# Swapping side chains on a minibinder against a DUF86 protein

The target is a DUF86 domain-containing protein from Candidatus Pacearchaeota: MYDIERIGKIVSDIERYLKEIEGYNINFTKDLEDSKNYHASSMIVFAIFNRIIDLGGEIISAERLGAPNAYQDIMPLLAKAGLMNKSEAEDLNKLVIKRNILAHFYEDIDEKELFSILKELVLVKKFVEKIKKRISKNREI

The starting minibinder has 67 residues: MESIKNLSLEEVIELMAAMLFRGEISGFFKFFEEHIDNMSPGEDPKFFRQFFKIYDKLKLKRFRRRQ

In silico complex, binder last:
Amino acid sequence: MYDIERIGKIVSDIERYLKEIEGYNINFTKDLEDSKNYHASSMIVFAIFNRIIDLGGEIISAERLGAPNAYQDIMPLLAKAGLMNKSEAEDLNKLVIKRNILAHFYEDIDEKELFSILKELVLVKKFVEKIKKRISKNREI
Amino acid sequence: MESIKNLSLEEVIELMAAMLFRGEISGFFKFFEEHIDNMSPGEDPKFFRQFFKIYDKLKLKRFRRRQ
């Protein structure tokens, strides 16, 4: 059974965080040479990546899709259950890996790498929509 | 938040991590904007490394409670 209140909060947080990044108007790698832009976006992206892990975990728990041993197990389990194809799960799992890079190697991430991460946030938007569609379909049945 | 001006760096980090973890984005940015302007250039990596550590600690604690 889906925890709709918790899922709703996670989705709301992701959507607010995505909107907040858009407000920084980071359109070029050069914009990340501004210390405020760099640090704010890296912290918000970290929170977003942790939220997609939490969101995937809620689906795994509600649908009883297994017991992940690590964060990297979450997206493959969702793909096995048909939420997304293998390629989509691999792309999302790269974001999970980048979350770990932010946590442990923050000092080694340059502006070009962070900009690349920001461009991949479209994958987060797509993931959220797939989750919403999955929940809506399953509650109709 | 009655007194954000006299907080230690560690206290600022703990509040910011907790706020972002809980989804309190406005409070997070209030602390961020105030403290990033006053930070020495050499302090940035240490500050943000500690931020990520504290955030992960909160996430792990919540995960254990749901188990």

The site is mostly helical. Target M43, F46, A47 and Y106 form a nonpolar patch, bordered by charged residues such as K36, D54, R99 and E107. All three binder helices reach this surface.

The structures and the effect of every swap are computational predictions, not measurements. Each variant builds on the running best, initially the starting design.

## Y to L at position 55

Relative to the running best, this swap leaves the predicted association about the same, and it is not kept. Binder Y55 lies against target F46, A47 and N50 and hydrogen-bonds to R51, while leucine retains only F46. New packing by binder D56 and K59 may compensate.

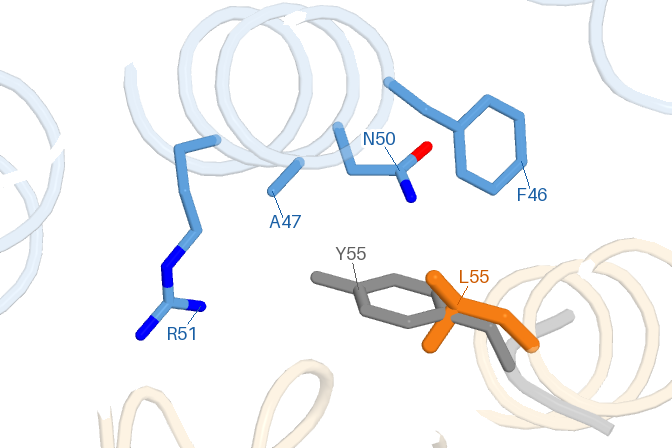
Y to L at position 55, with the old side chain gray, the new one orange, and target F46, A47, N50 and R51 blue. Only one of the repeated predictions is pictured each time, with dashes for its possible hydrogen bonds; some don't hold up in repeat predictions, and the text doesn't count them.

## L to F at position 20, D to Y at position 56

The modeled complex suggests that this pair loosens binding. Binder L20 had nestled against target Y17, M43 and A47, and binder D56 had formed a salt bridge with target R99. The variant cannot be placed reliably, and neither swap can be blamed alone.

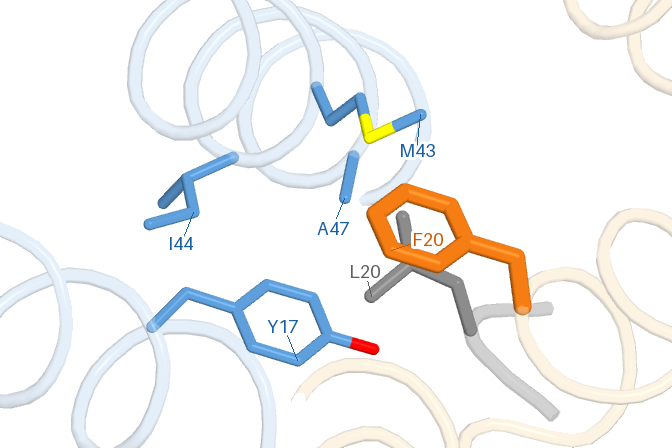
L to F at position 20, with target Y17, M43, I44 and A47.

## F to D at position 52

This variant is predicted to engage the target less tightly than the running best does. Binder F52 covers target M43, F46 and Y106. With aspartate the binding geometry is uncertain, but burying a charge on that patch is probably costly.

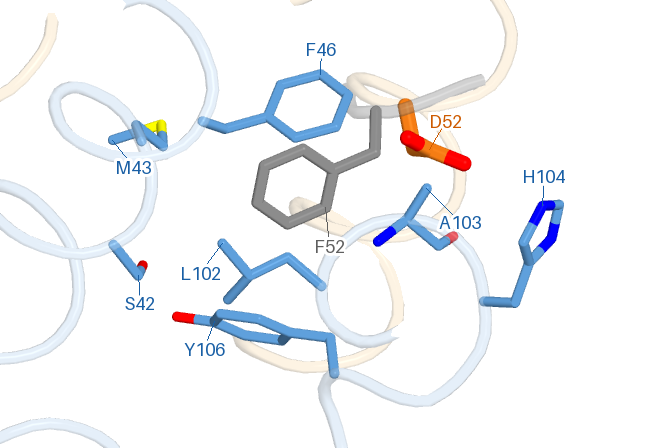
F to D at position 52, overlaid on the earlier pose, with target M43, F46 and Y106.

## I to T at position 36

This swap is expected to leave an equally good binder, so isoleucine stays. Either loop residue rests against target K36, which suggests that a smaller, more polar side chain suffices.

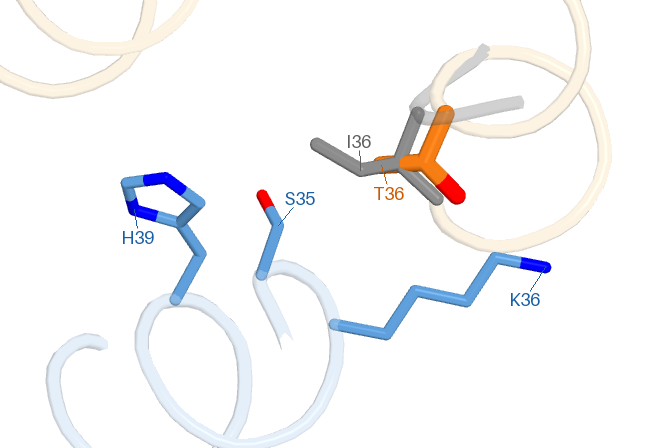
I to T at position 36, with target S35, K36 and H39.

## R to Q at position 62

Modeled here is a swap in the third helix, and it appears to enhance binding greatly. Binder R62 sat near target R6, positive beside positive. Neutral glutamine only grazes target R6 and D54, so relief of repulsion is the likely benefit. Binder F52, D56 and K59 also gain packing on target L102, A103 and I53, respectively. This variant becomes the running best.

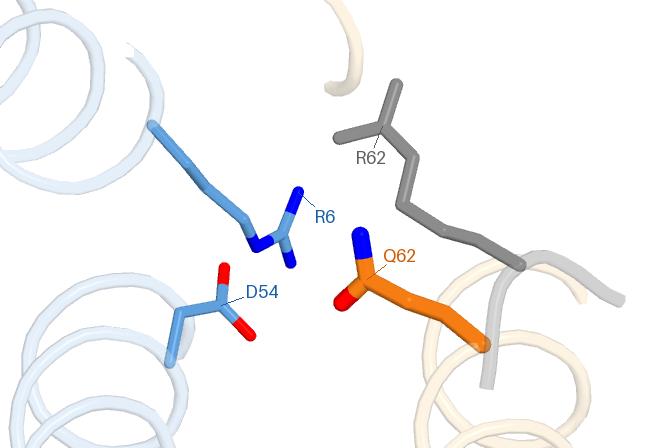
R to Q at position 62, with target R6 and D54.

## I to R at position 36, L to Y at position 60

These swaps hardly alter the computed association, and neither is kept. Binder R36 still leans on target K36 despite their like charges. Position 60 bonds to target Y71 through its backbone before and after, which may explain its tolerance.

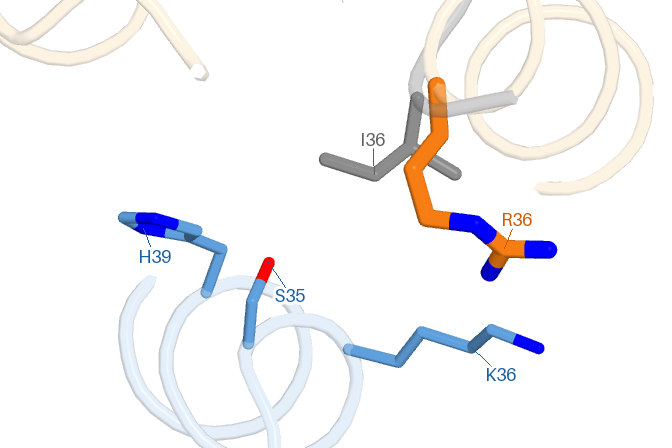
I to R at position 36, with target S35, K36 and H39.

## G to Q at position 23

The modeled complex suggests essentially unchanged binding, so glycine stays. Its backbone hydrogen bond to target R16 gives way to glutamine's contacts with target D13, Y17 and R51. Binder L20 and F21 meanwhile lose backbone hydrogen bonds, perhaps cancelling the gain.

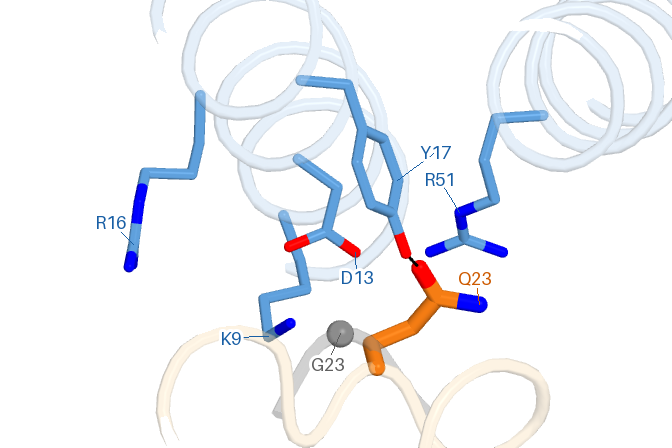
G to Q at position 23, with target D13, R16, Y17 and R51.

## D to F at position 56

This variant is predicted to bind far less tightly than the running best. Binder D56 pairs with target R99 and touches A103. Phenylalanine yields no dependable placement, plausibly because a bulky, uncharged ring cannot replace the salt bridge.

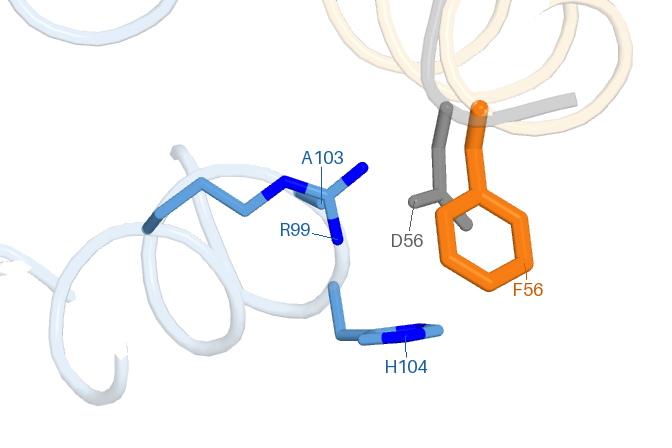
D to F at position 56, with target R99, A103 and H104.

## F to T at position 52

The swap leaves a much weaker binder in the prediction. Binder F52 now spans target S42, M43, F46, L102, A103 and Y106. Threonine reaches only F46 and A103, so it seems too small to fill the space.

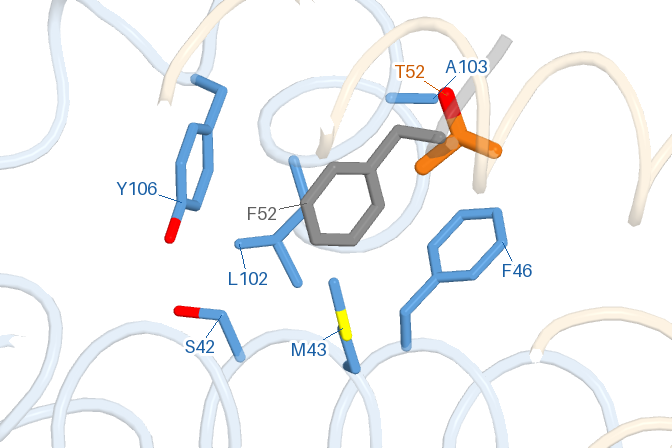
F to T at position 52, with target M43, F46, A103 and Y106.

## R to K at position 49

As modeled, this swap appears to leave binding unaffected, and arginine stays. Binder R49 forms a salt bridge with target E107, which lysine merely brushes. That bridge apparently contributes little, at least while the positive charge remains.

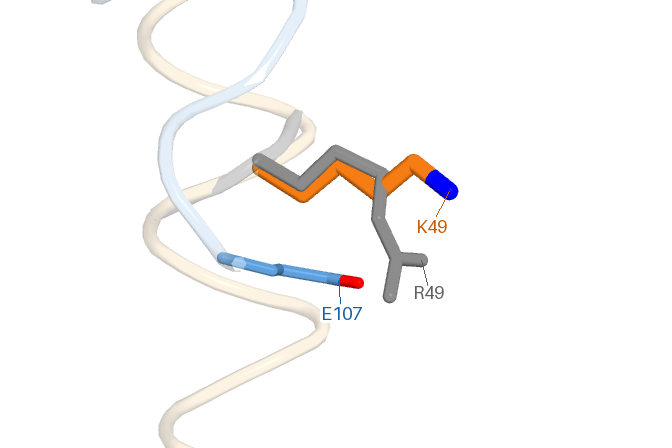
R to K at position 49, with target E107.

## P to R at position 45

Relative to the running best, this swap strengthens the predicted association. Proline, early in the third helix, touched target E107. Arginine lies along target Y38 and H39, hydrogen-bonds to the I109 backbone and forms a salt bridge with E111. Its reach and charge probably outweigh the lost bridge between binder E33 and target K36. It is carried forward with Q62.

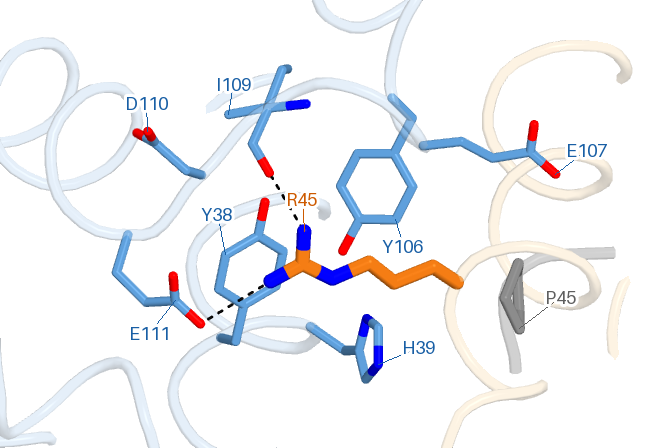
P to R at position 45, with target Y38, H39, E107, I109 and E111.

## K to W at position 59, F to Y at position 63

The modeled complex points to looser binding. Binder W59 makes broad contact but trades lysine's salt bridge to target D54 for a hydrogen bond. Binder Y63 touches target I53 and Y71, leaving the P68 to A70 loop that phenylalanine covered. Binder R45 also loses contacts. Either swap could be responsible.

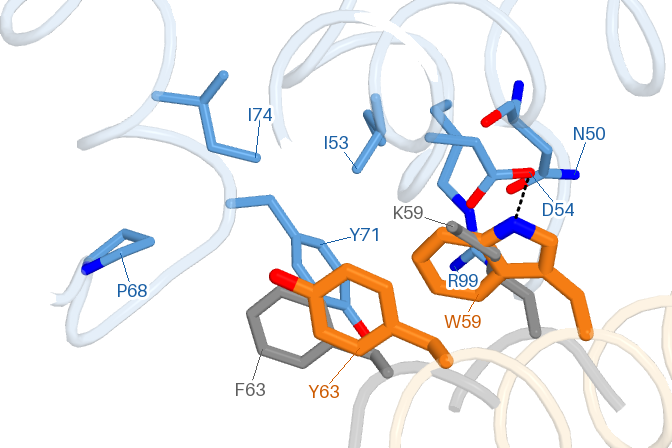
K to W at position 59 and F to Y at position 63, with target I53, D54, P68 and Y71.

## M to R at position 16, G to W at position 23

The binder bearing both is expected to engage far less tightly. Binder M16 touched target M43, and binder G23 bonded to target R16. Neither replacement holds a stable contact, and binder L20 loses target Y17 and M43. Added charge, added bulk or both may displace the first helix.

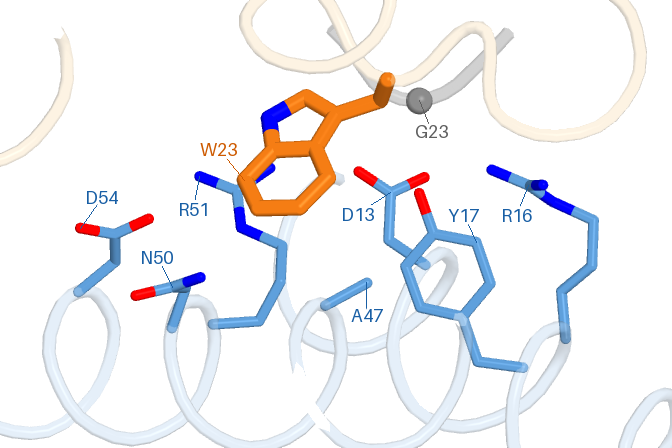
G to W at position 23, with target D13, R16, Y17 and R51.

## S to R at position 26

This swap gives a binder of similar predicted strength and is not kept. Neither side chain at this second-helix position consistently meets the target, which probably explains the indifference.

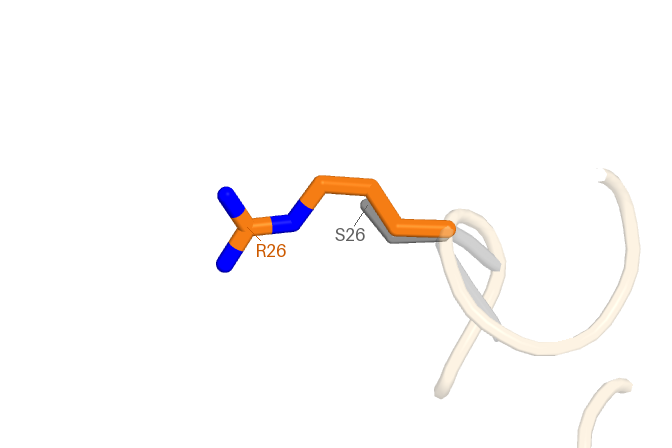
S to R at position 26, with no target residue near enough to draw.

## F to Q at position 52

As modeled, this swap appears to impair binding severely. Like threonine, glutamine keeps only target F46 and A103 from the ring's broad footprint. Together with aspartate, these results suggest a need for nonpolar bulk.

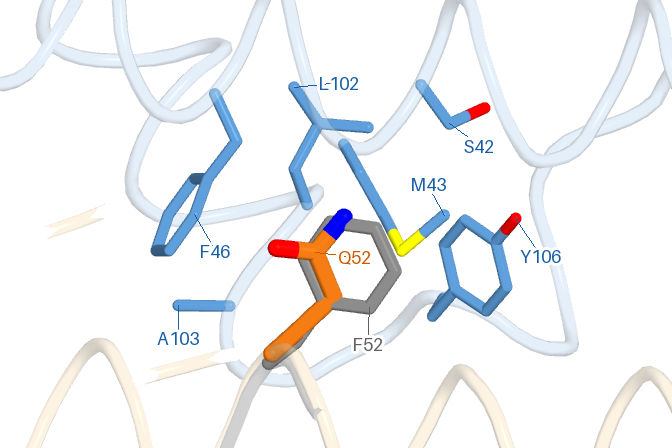
F to Q at position 52, with target M43, F46, A103 and Y106.

## E to R at position 33, F to Y at position 63

This pair greatly weakens the computed association. Position 33 has no lasting target contact before or after, while binder Y63 loses phenylalanine's hold on target P68 through Y71. Both variants containing Y63 fare worse, which casts suspicion on the added hydroxyl, but neither isolates it.

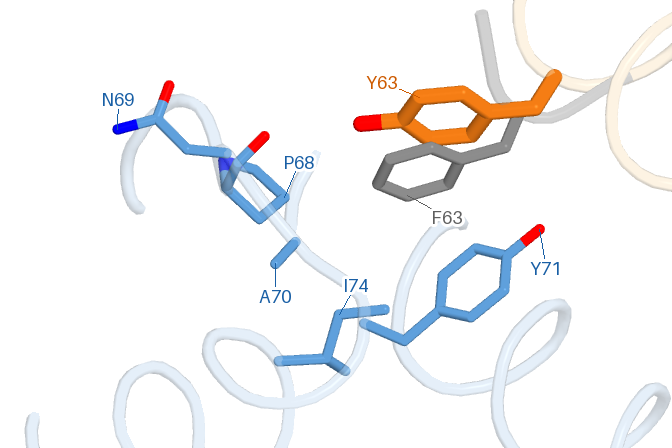
F to Y at position 63, with target P68, N69, A70 and Y71.

## D to A at position 44, F to G at position 48

The modeled complex suggests that this pair tightens binding, and both swaps are kept. Alanine still touches target H39 but lacks aspartate's hydrogen bonds to S35 and H39. Glycine gives up nearly all of phenylalanine's packing on target H39, M43 and Y106. Binder R45 gains hydrogen bonds to target Y38 and the Y106 backbone, but loses its bridge to E111. The helix may resettle, though the contacts do not clearly explain the gain, and neither swap can be credited alone.

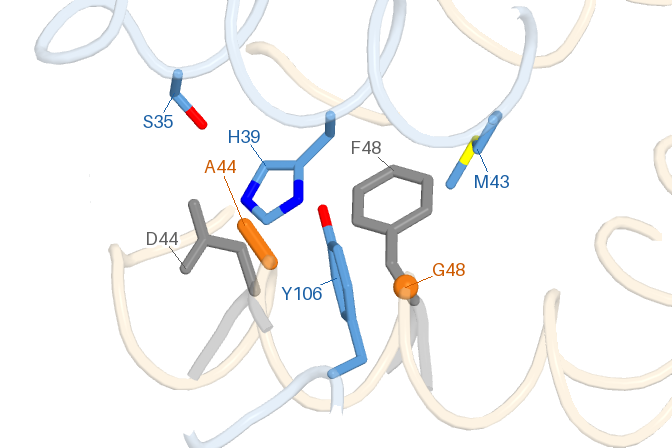
D to A at position 44 and F to G at position 48, with target S35, H39, M43 and Y106.

## The resulting design

The overall best carries A44, R45, G48 and Q62. Its interface is modeled with confidence, and it is predicted to bind far better than the start.

Its sequence is: MESIKNLSLEEVIELMAAMLFRGEISGFFKFFEEHIDNMSPGEARKFGRQFFKIYDKLKLKQFRRRQ

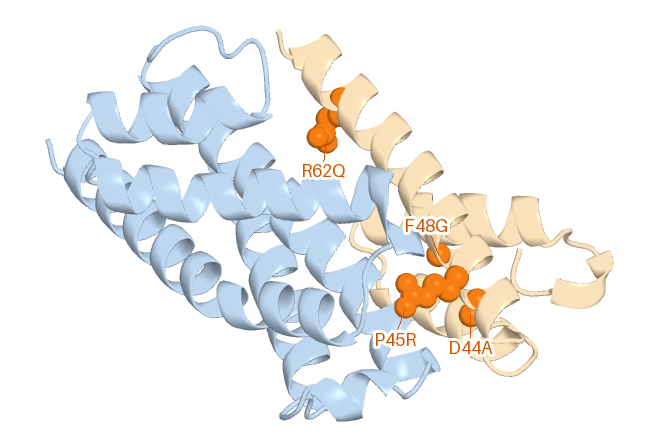
The final complex, with the target pale blue, the binder pale orange and the changed side chains as orange spheres.

## What this target wants

The predictions favor a nonpolar center, with binder L20, F28, F32, F51 and especially F52 gathered around target M43. Position 52 appears to need a large hydrophobic side chain, as every polar replacement fares worse. Not every ring is essential: leucine is tolerated at 55, and glycine at 48 succeeds alongside alanine at 44.

Around that center, they favor an acid at 56 facing target R99, a neutral residue at 62 beside target R6, and arginine at 45 reaching target Y38 and nearby backbone. Paired swaps give more tentative support for keeping binder M16, L20, K59 and F63. Positions 26, 36 and 49 tolerate the replacements tried.

The predictions argue against a positive charge at 62, an aromatic ring at 56 and small or polar residues at 52. Tyrosine at 63 and tryptophan at 23 also merit caution, although neither is tested alone.